Designing a minibinder against a ferroxidase

This site on a bilaterian ferroxidase poses a mixed chemical problem. Its strands and loops expose tryptophan, valine and proline among polar and positively charged side chains, so a helical binder must cover nonpolar surface while accommodating groups that are at home in water.

Target sequence: MFMIPVQLYEKVCGETMENLCETIEHLLEEKYPSEFDVSLSNGVLTIQLGQYGTYVINKQTPNRQIWLSSPVSGPKRYDYSNGHWVYSHDKTCLDELLSKEFSNILNQSVTIVSLPFCES

Starting binder, 67 residues: SLRVYSPGQLPMLGVAQRKADILMRKIRNGEDVERSKRLLRAEYEFVREDFPDYAEGLWQKIKSYLQ

Structure prediction before any mutation:
């Protein structure tokens, strides 16, 4: 039994999607107003980056996962583990991938955090 | 016959198809060909895990681009 309870999944996935949407909207709003778009609807976060392509981040409740389609690194499935979304094949985190890829695309240091960090 | 998919699965099938179309166009145009082939194979492998009937149709469209 390695699947988390659906109630926990709904909470952490919902927070993730809202935080990513808000963070990425803010990141793009000041410098890229007309070519880029961020929308969250029905558990699907769509980030359109013009010539750089489109990210889709999708809630997948039956699997307790977040599914990513990255124009840079391709599709990945993420599992929730210990406060992070983890890619099973190499144990890397969603936040790390997004931070690295957006930093390269926007040519500036970007740190994307999907969930509140509270380790003390 | 059509399979019943859960909410959320249908958007990702559409995304996979759209990404594959883009990658095939890049290969035809000589844009980032080796990278585009790798990503195209990744879309197929991703779809095959959860959508086997769709993956078979997708393979028929993309296989000549992966040579």
């Amino acid at each position: 039994m390695f699947m988390i309870p659906v109630q926990l999944y709904e909470k952490v996935c919902g927070e993730t999607m809202e935080n990513l949407c808000e963070t990425i909207e803010h990141l793009l709003e000041e410098k890229y107003p007309s070519e880029f778009d961020v929308s969250l609807s029905n558990g699907v976060l769509t980030i359109q980056l013009g010539q750089y392509g489109t990210y889709v981040i999708n809630k997948q409740t039956p699997n307790r996962q977040i599914w990513l389609s990255s124009p840079v690194s391709g599709p990945k499935r993420y599992d929730y583990s210990n406060g992070h979304w983890v890619y099973s094949h190499d144990k890397t985190c969603l936040d790390e991938l997004l931070s690295k890829e957006f930093s390269n695309i926007l040519n500036q240091s970007v740190t994307i955090v999907s969930l509140p960090f509270c380790e003390s | 016959s059509l399979r019943v998919y859960s909410p959320g699965q249908l958007p990702m099938l559409g995304v996979a198809q759209r990404k594959a179309d883009i990658l095939m166009r890049k290969i035809r145009n000589g844009e980032d060909v080796e990278r585009s082939k790798r990503l195209l194979r990744a879309e197929y492998e991703f779809v095959r895990e959860d959508f086997p009937d769709y993956a078979e149709g997708l393979w028929q469209k993309i296989k000549s681009y992966l040579q």

Every structure here is predicted, and every change in binding is computed rather than measured. Each variant is compared with the baseline, the best design up to that point.

1. Q: What does P11A do in the binder's first helix? A: Computed binding goes down, and Pro11 stays. Both proline and alanine rest against the target's Val44, but the smaller alanine probably covers less of that nonpolar side chain.

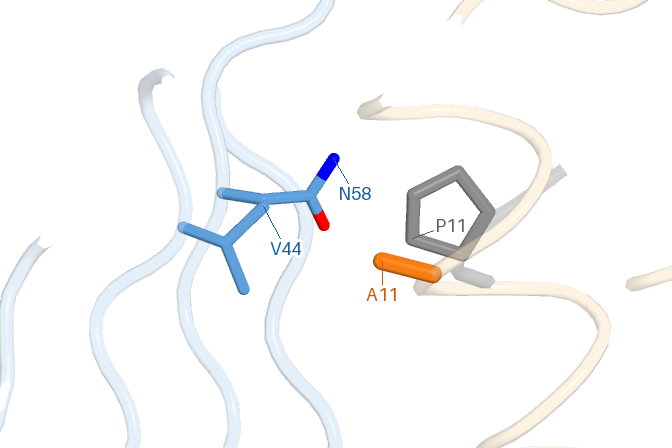
P11A beside target Val44 and Asn58, with the old side chain gray, the new one orange and target residues blue. These views use one predicted model apiece and draw its polar contacts as dashes; only those that persist from model to model count as bonds in the text.

2. Q: How does F46E, in the second helix, fare? A: It scores far below the baseline and is dropped. Phe46 lies against target Trp67, Pro75, Lys76 and Arg77, and its backbone hydrogen-bonds to Arg77. The variant cannot be placed reliably, suggesting that a charge complementary to Lys76 and Arg77 is no substitute for the ring.

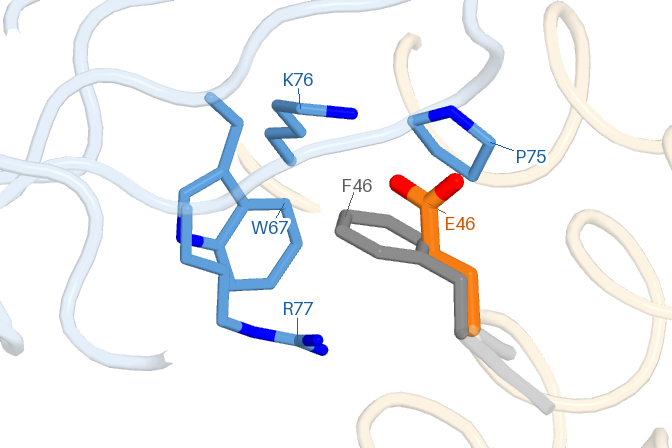
F46E laid onto the earlier pose, with target Trp67, Pro75, Lys76 and Arg77.

3. Q: What follows from K19L in the first helix? A: The variant is predicted to bind much more weakly, so Lys19 remains. Lysine donates a hydrogen bond to the backbone of target Thr54, which leucine's side chain cannot do. With no dependable model of the new complex, the lost bond and the branched shape are both possible causes.

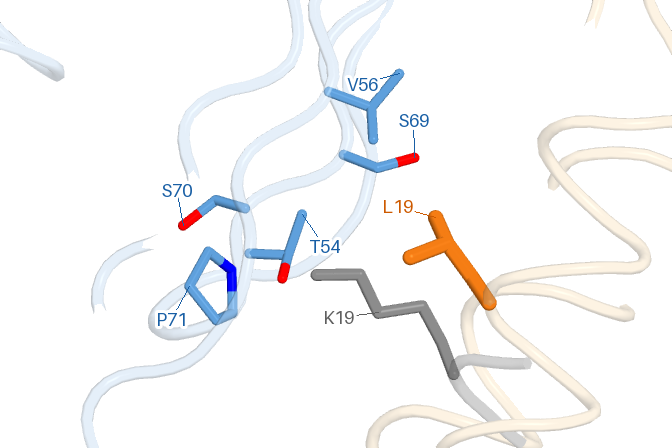
K19L with target Thr54, Val56, Ser69 and Pro71.

4. Q: What happens when D50N removes a charge from the second helix? A: Computed binding falls sharply, and the swap is discarded. Asp50 touches target Trp67 and forms a salt bridge with Arg77. The variant's placement is uncertain, but asparagine is so similar in size that the missing charge is the likely cause.

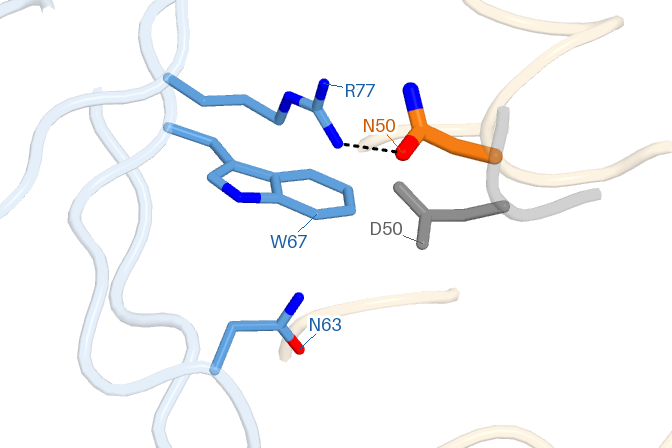
D50N with target Asn63, Trp67 and Arg77.

5. Q: How does E43Y, also in the second helix, compare? A: It scores above the baseline and is carried forward. Glu43 contacts only Pro75 on the target. Tyr43 keeps that contact, extends over Gly74 and hydrogen-bonds to Ser69, so a ring tipped with a hydroxyl seems to suit this partly polar patch.

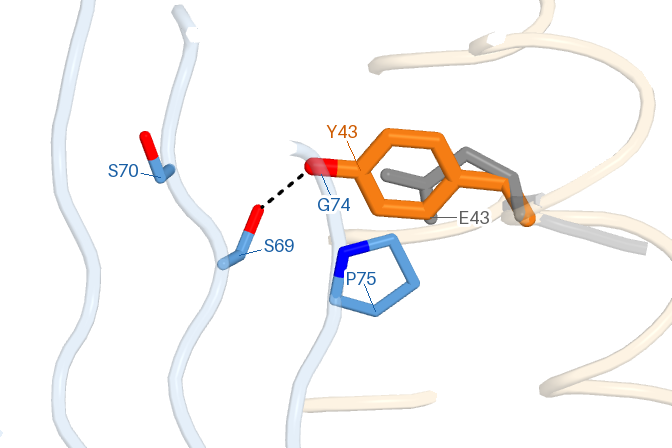
E43Y with target Ser69, Gly74 and Pro75.

6. Q: And A42F, one position earlier? A: Predicted binding is far weaker, and Ala42 is retained. Its methyl group sits against target Pro75 in the starting complex. The phenylalanine variant has no convincing bound arrangement, perhaps because the ring lacks room there.

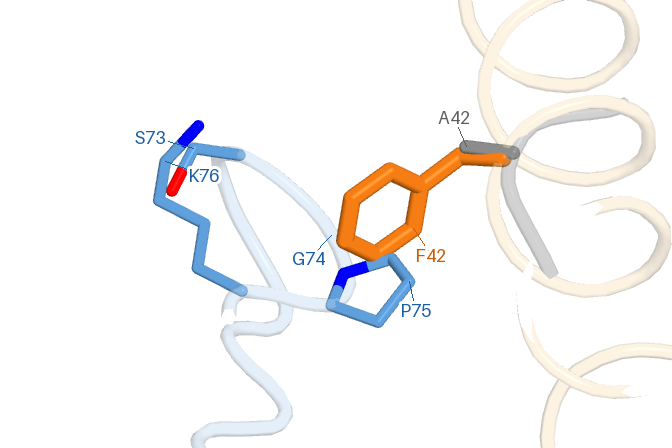
A42F laid onto the earlier pose, with target Ser73, Gly74, Pro75 and Lys76.

7. Q: What is the effect of Y43V? A: The variant scores far below the baseline, which keeps Tyr43. Its position on the target is unresolved. Valine has no hydroxyl for target Ser69 and is probably too short to cover Gly74 and Pro75 as tyrosine does.

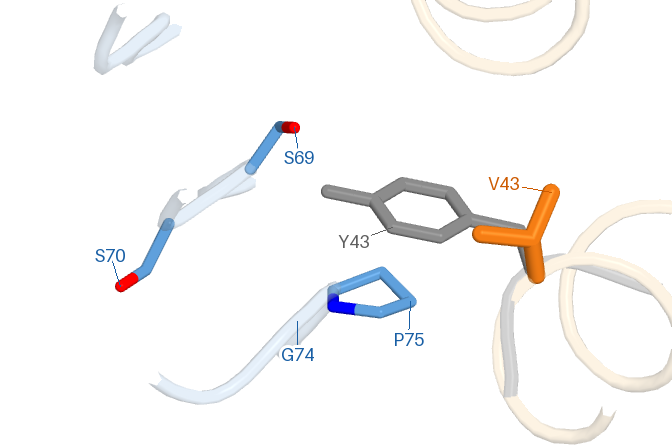
Y43V laid onto the earlier pose, with target Ser69, Gly74 and Pro75.

8. Q: Where does R35V, in the second helix, leave the design? A: Computed binding goes down, so Arg35 stays. Arginine hydrogen-bonds to the backbone of target Val72, whereas valine makes no lasting contact with the target. Reaching this loop appears to take a long side chain.

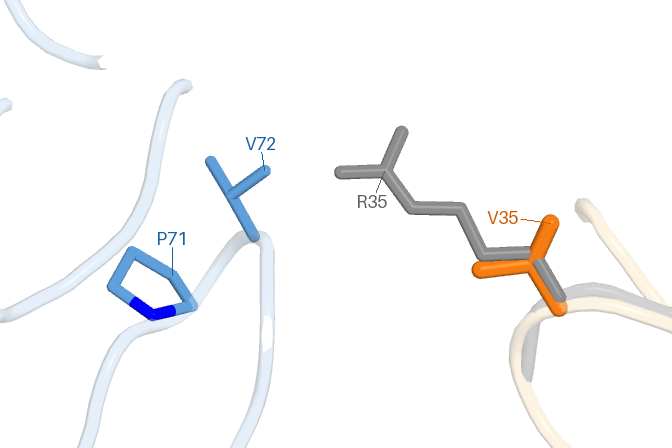
R35V with target Pro71 and Val72.

9. Q: What does K19M do? A: This variant is predicted to bind more tightly and becomes the baseline. The hydrogen bond to target Thr54 disappears, and Met19 only grazes Ser69 and Pro71, so the contacts do not explain the gain. Since that bond proves dispensable, leucine's result in variant 3 may owe more to its branching.

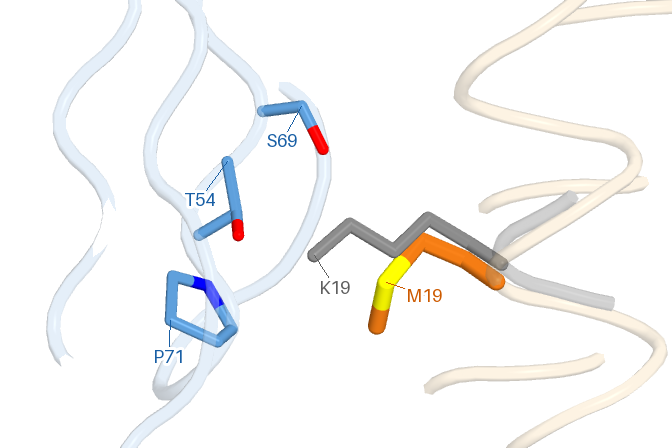
K19M with target Thr54, Ser69 and Pro71.

10. Q: How do M12F in the first helix and L58F in the third fare together? A: Computed binding goes up, and both swaps are kept. Like methionine, Phe12 contacts target Trp67, Leu68 and Ser69, but it trades Val56 for Asn58, while the binder's Pro11 loses touch with Val44. Binder position 58 has no persistent target contact before or after. Aromatic packing by Phe12 is a plausible explanation, but neither swap is tested alone.

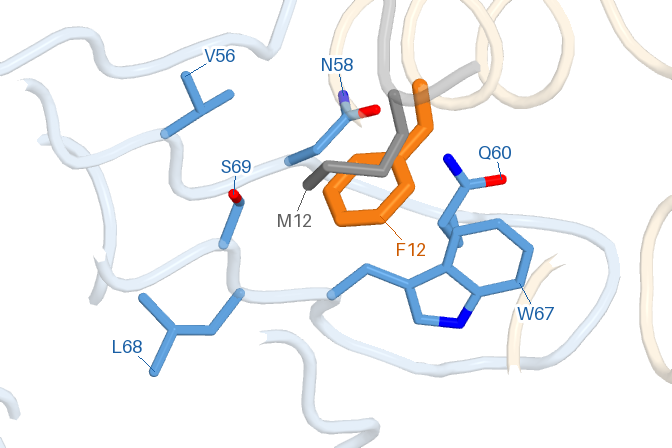
M12F with target Val56, Asn58, Trp67, Leu68 and Ser69.

11. Q: What comes of G8N in the first helix? A: It scores about level with the baseline, and Gly8 remains. Asn8 preserves glycine's backbone hydrogen bond to target Gln60 and adds one to Asn58, while the binder's Phe46 loses its backbone bond to Arg77. These changes may cancel.

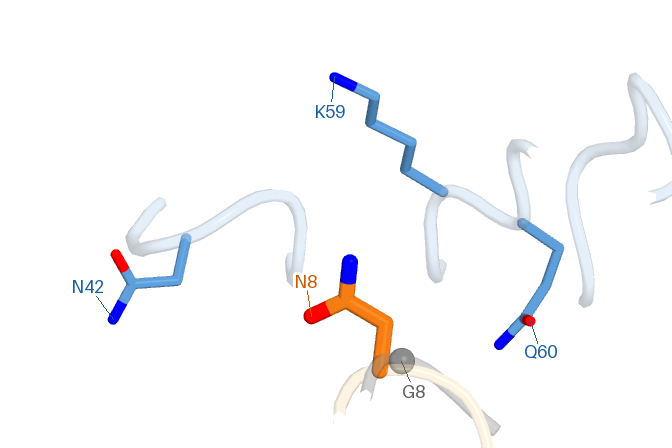
G8N with target Asn42, Lys59 and Gln60.

12. Q: How does the design respond to M19F? A: Computed binding drops steeply, so Met19 stays. Phe19 presses more fully against target Ser69 and Pro71, and the binder's Phe46 gains contact with Lys76. However, the binder's Phe12 comes away from target Asn58, Leu68 and Ser69, suggesting that the added bulk unseats the first helix.

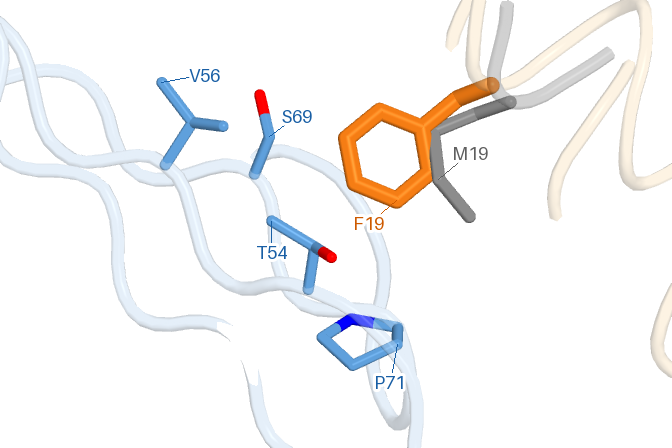
M19F with target Thr54, Val56, Ser69 and Pro71.

13. Q: What about Y43E combined with D50N? A: The pair scores far below the baseline, and neither swap is adopted. No trustworthy complex emerges. The variant gives up both the tyrosine that bonds to target Ser69 and the charge that pairs with Arg77. Variants 4 and 5 suggest that each loss contributes.

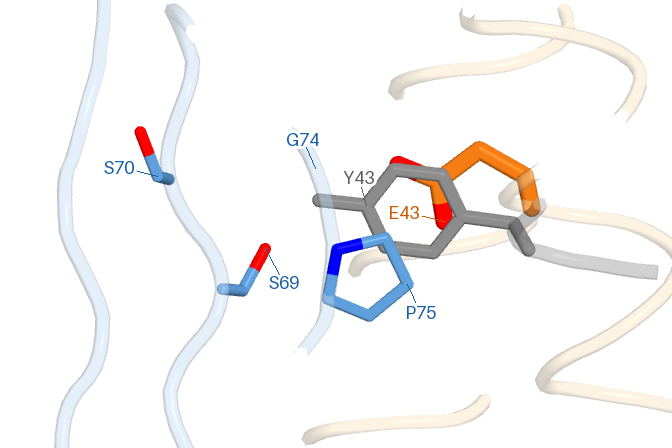
Y43E with target Ser69, Gly74 and Pro75.

14. Q: What happens when D50E lengthens the acidic side chain? A: Predicted binding is essentially unchanged, and the baseline keeps Asp50. Glu50 retains the contact with target Trp67 and the salt bridge to Arg77. It also leans against that arginine, though the binder's Phe46 loses its backbone bond there. Set beside D50N, this suggests that charge matters more than length.

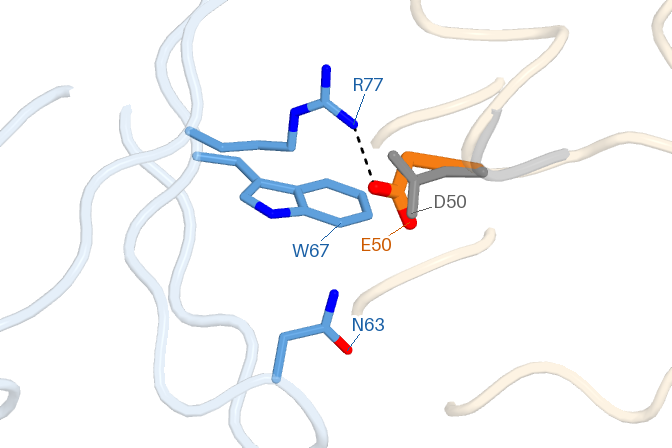
D50E with target Asn63, Trp67 and Arg77.

15. Q: How do M19I and R35F perform as a pair? A: The variant is predicted to bind far more weakly and is set aside. Ile19 brushes target Ser69 but no longer Pro71, while Phe35 keeps arginine's packing against Val72 without its hydrogen bond. Branching at 19, the lost bond at 35, or both could be responsible.

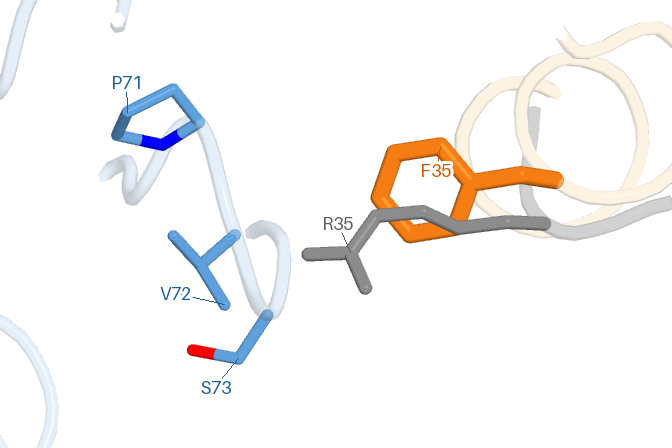
R35F with target Pro71, Val72 and Ser73.

16. Q: What does the charge reversal E49K do in the second helix? A: Computed binding holds roughly steady, and Glu49 stays. In the baseline, glutamate makes only glancing contact with target Arg77. Lys49 brings a like charge near that arginine at no evident cost, perhaps because water screens the repulsion.

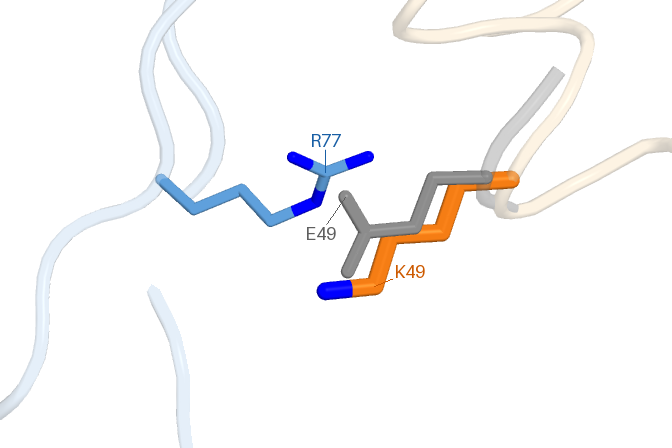
E49K with target Arg77.

17. Q: What is the effect of P11I? A: It scores above the baseline and is kept. Pro11 has no stable target contact at this stage, and Ile11 restores packing against Val44. The binder's Phe12 also gains target Pro75 and loses Asn58. Together with P11A, this suggests that a larger nonpolar side chain covers Val44 better.

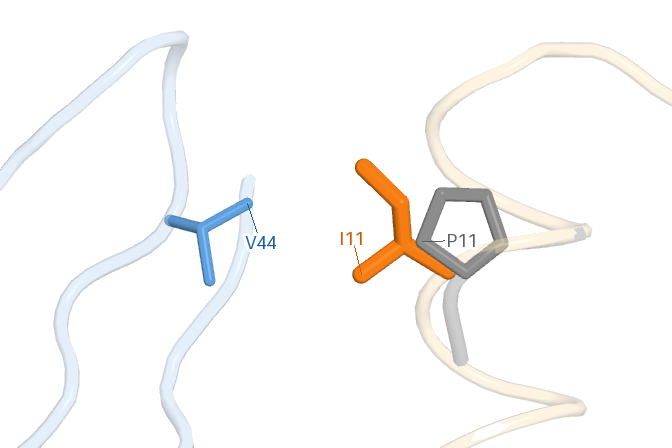
P11I with target Val44.

The best design overall carries P11I, M12F, K19M, E43Y and L58F. It is predicted to bind far more tightly than the starting binder, and its interface is modelled with confidence.

Final sequence: SLRVYSPGQLIFLGVAQRMADILMRKIRNGEDVERSKRLLRAYYEFVREDFPDYAEGFWQKIKSYLQ

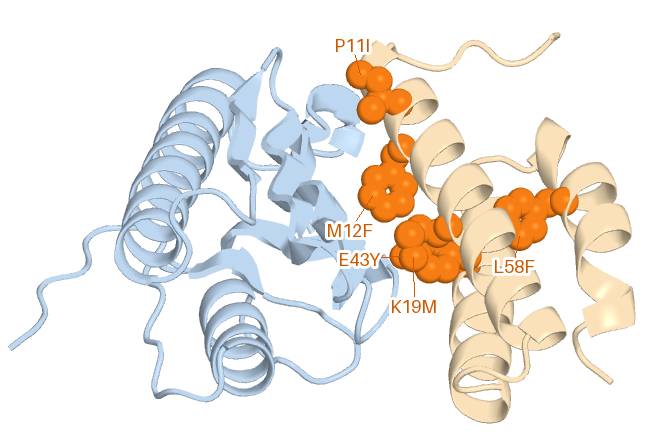
The final complex, with the target pale blue, the binder pale orange and side chains that differ from the start as orange spheres.

The predictions favor a binder that gathers aromatic rings around the target's Trp67 and Pro75. Binder Phe46 touches both, and Tyr43 covers Pro75 while hydrogen-bonding to Ser69. Binder Phe12 and Phe51 complete the cluster, although the benefit of Phe12 cannot be separated from that of L58F. Nearby, the binder's aliphatic Ile11 and Val15 meet target Val44 and Val56.

Among polar contacts, the predictions favor an acid, either aspartate or glutamate, at binder position 50 to pair with target Arg77. Arginine is the preferred residue of those tried at 35, though its bond to Val72 is not among the final model's contacts. Position 19 does best with flexible, unbranched methionine, and positions 8 and 49 tolerate the swaps tried. The changes to avoid are a neutral amide at 50, loss of the ring at 43 or 46, a bulky ring at 42, alanine at 11, valine at 35, and leucine or phenylalanine at 19.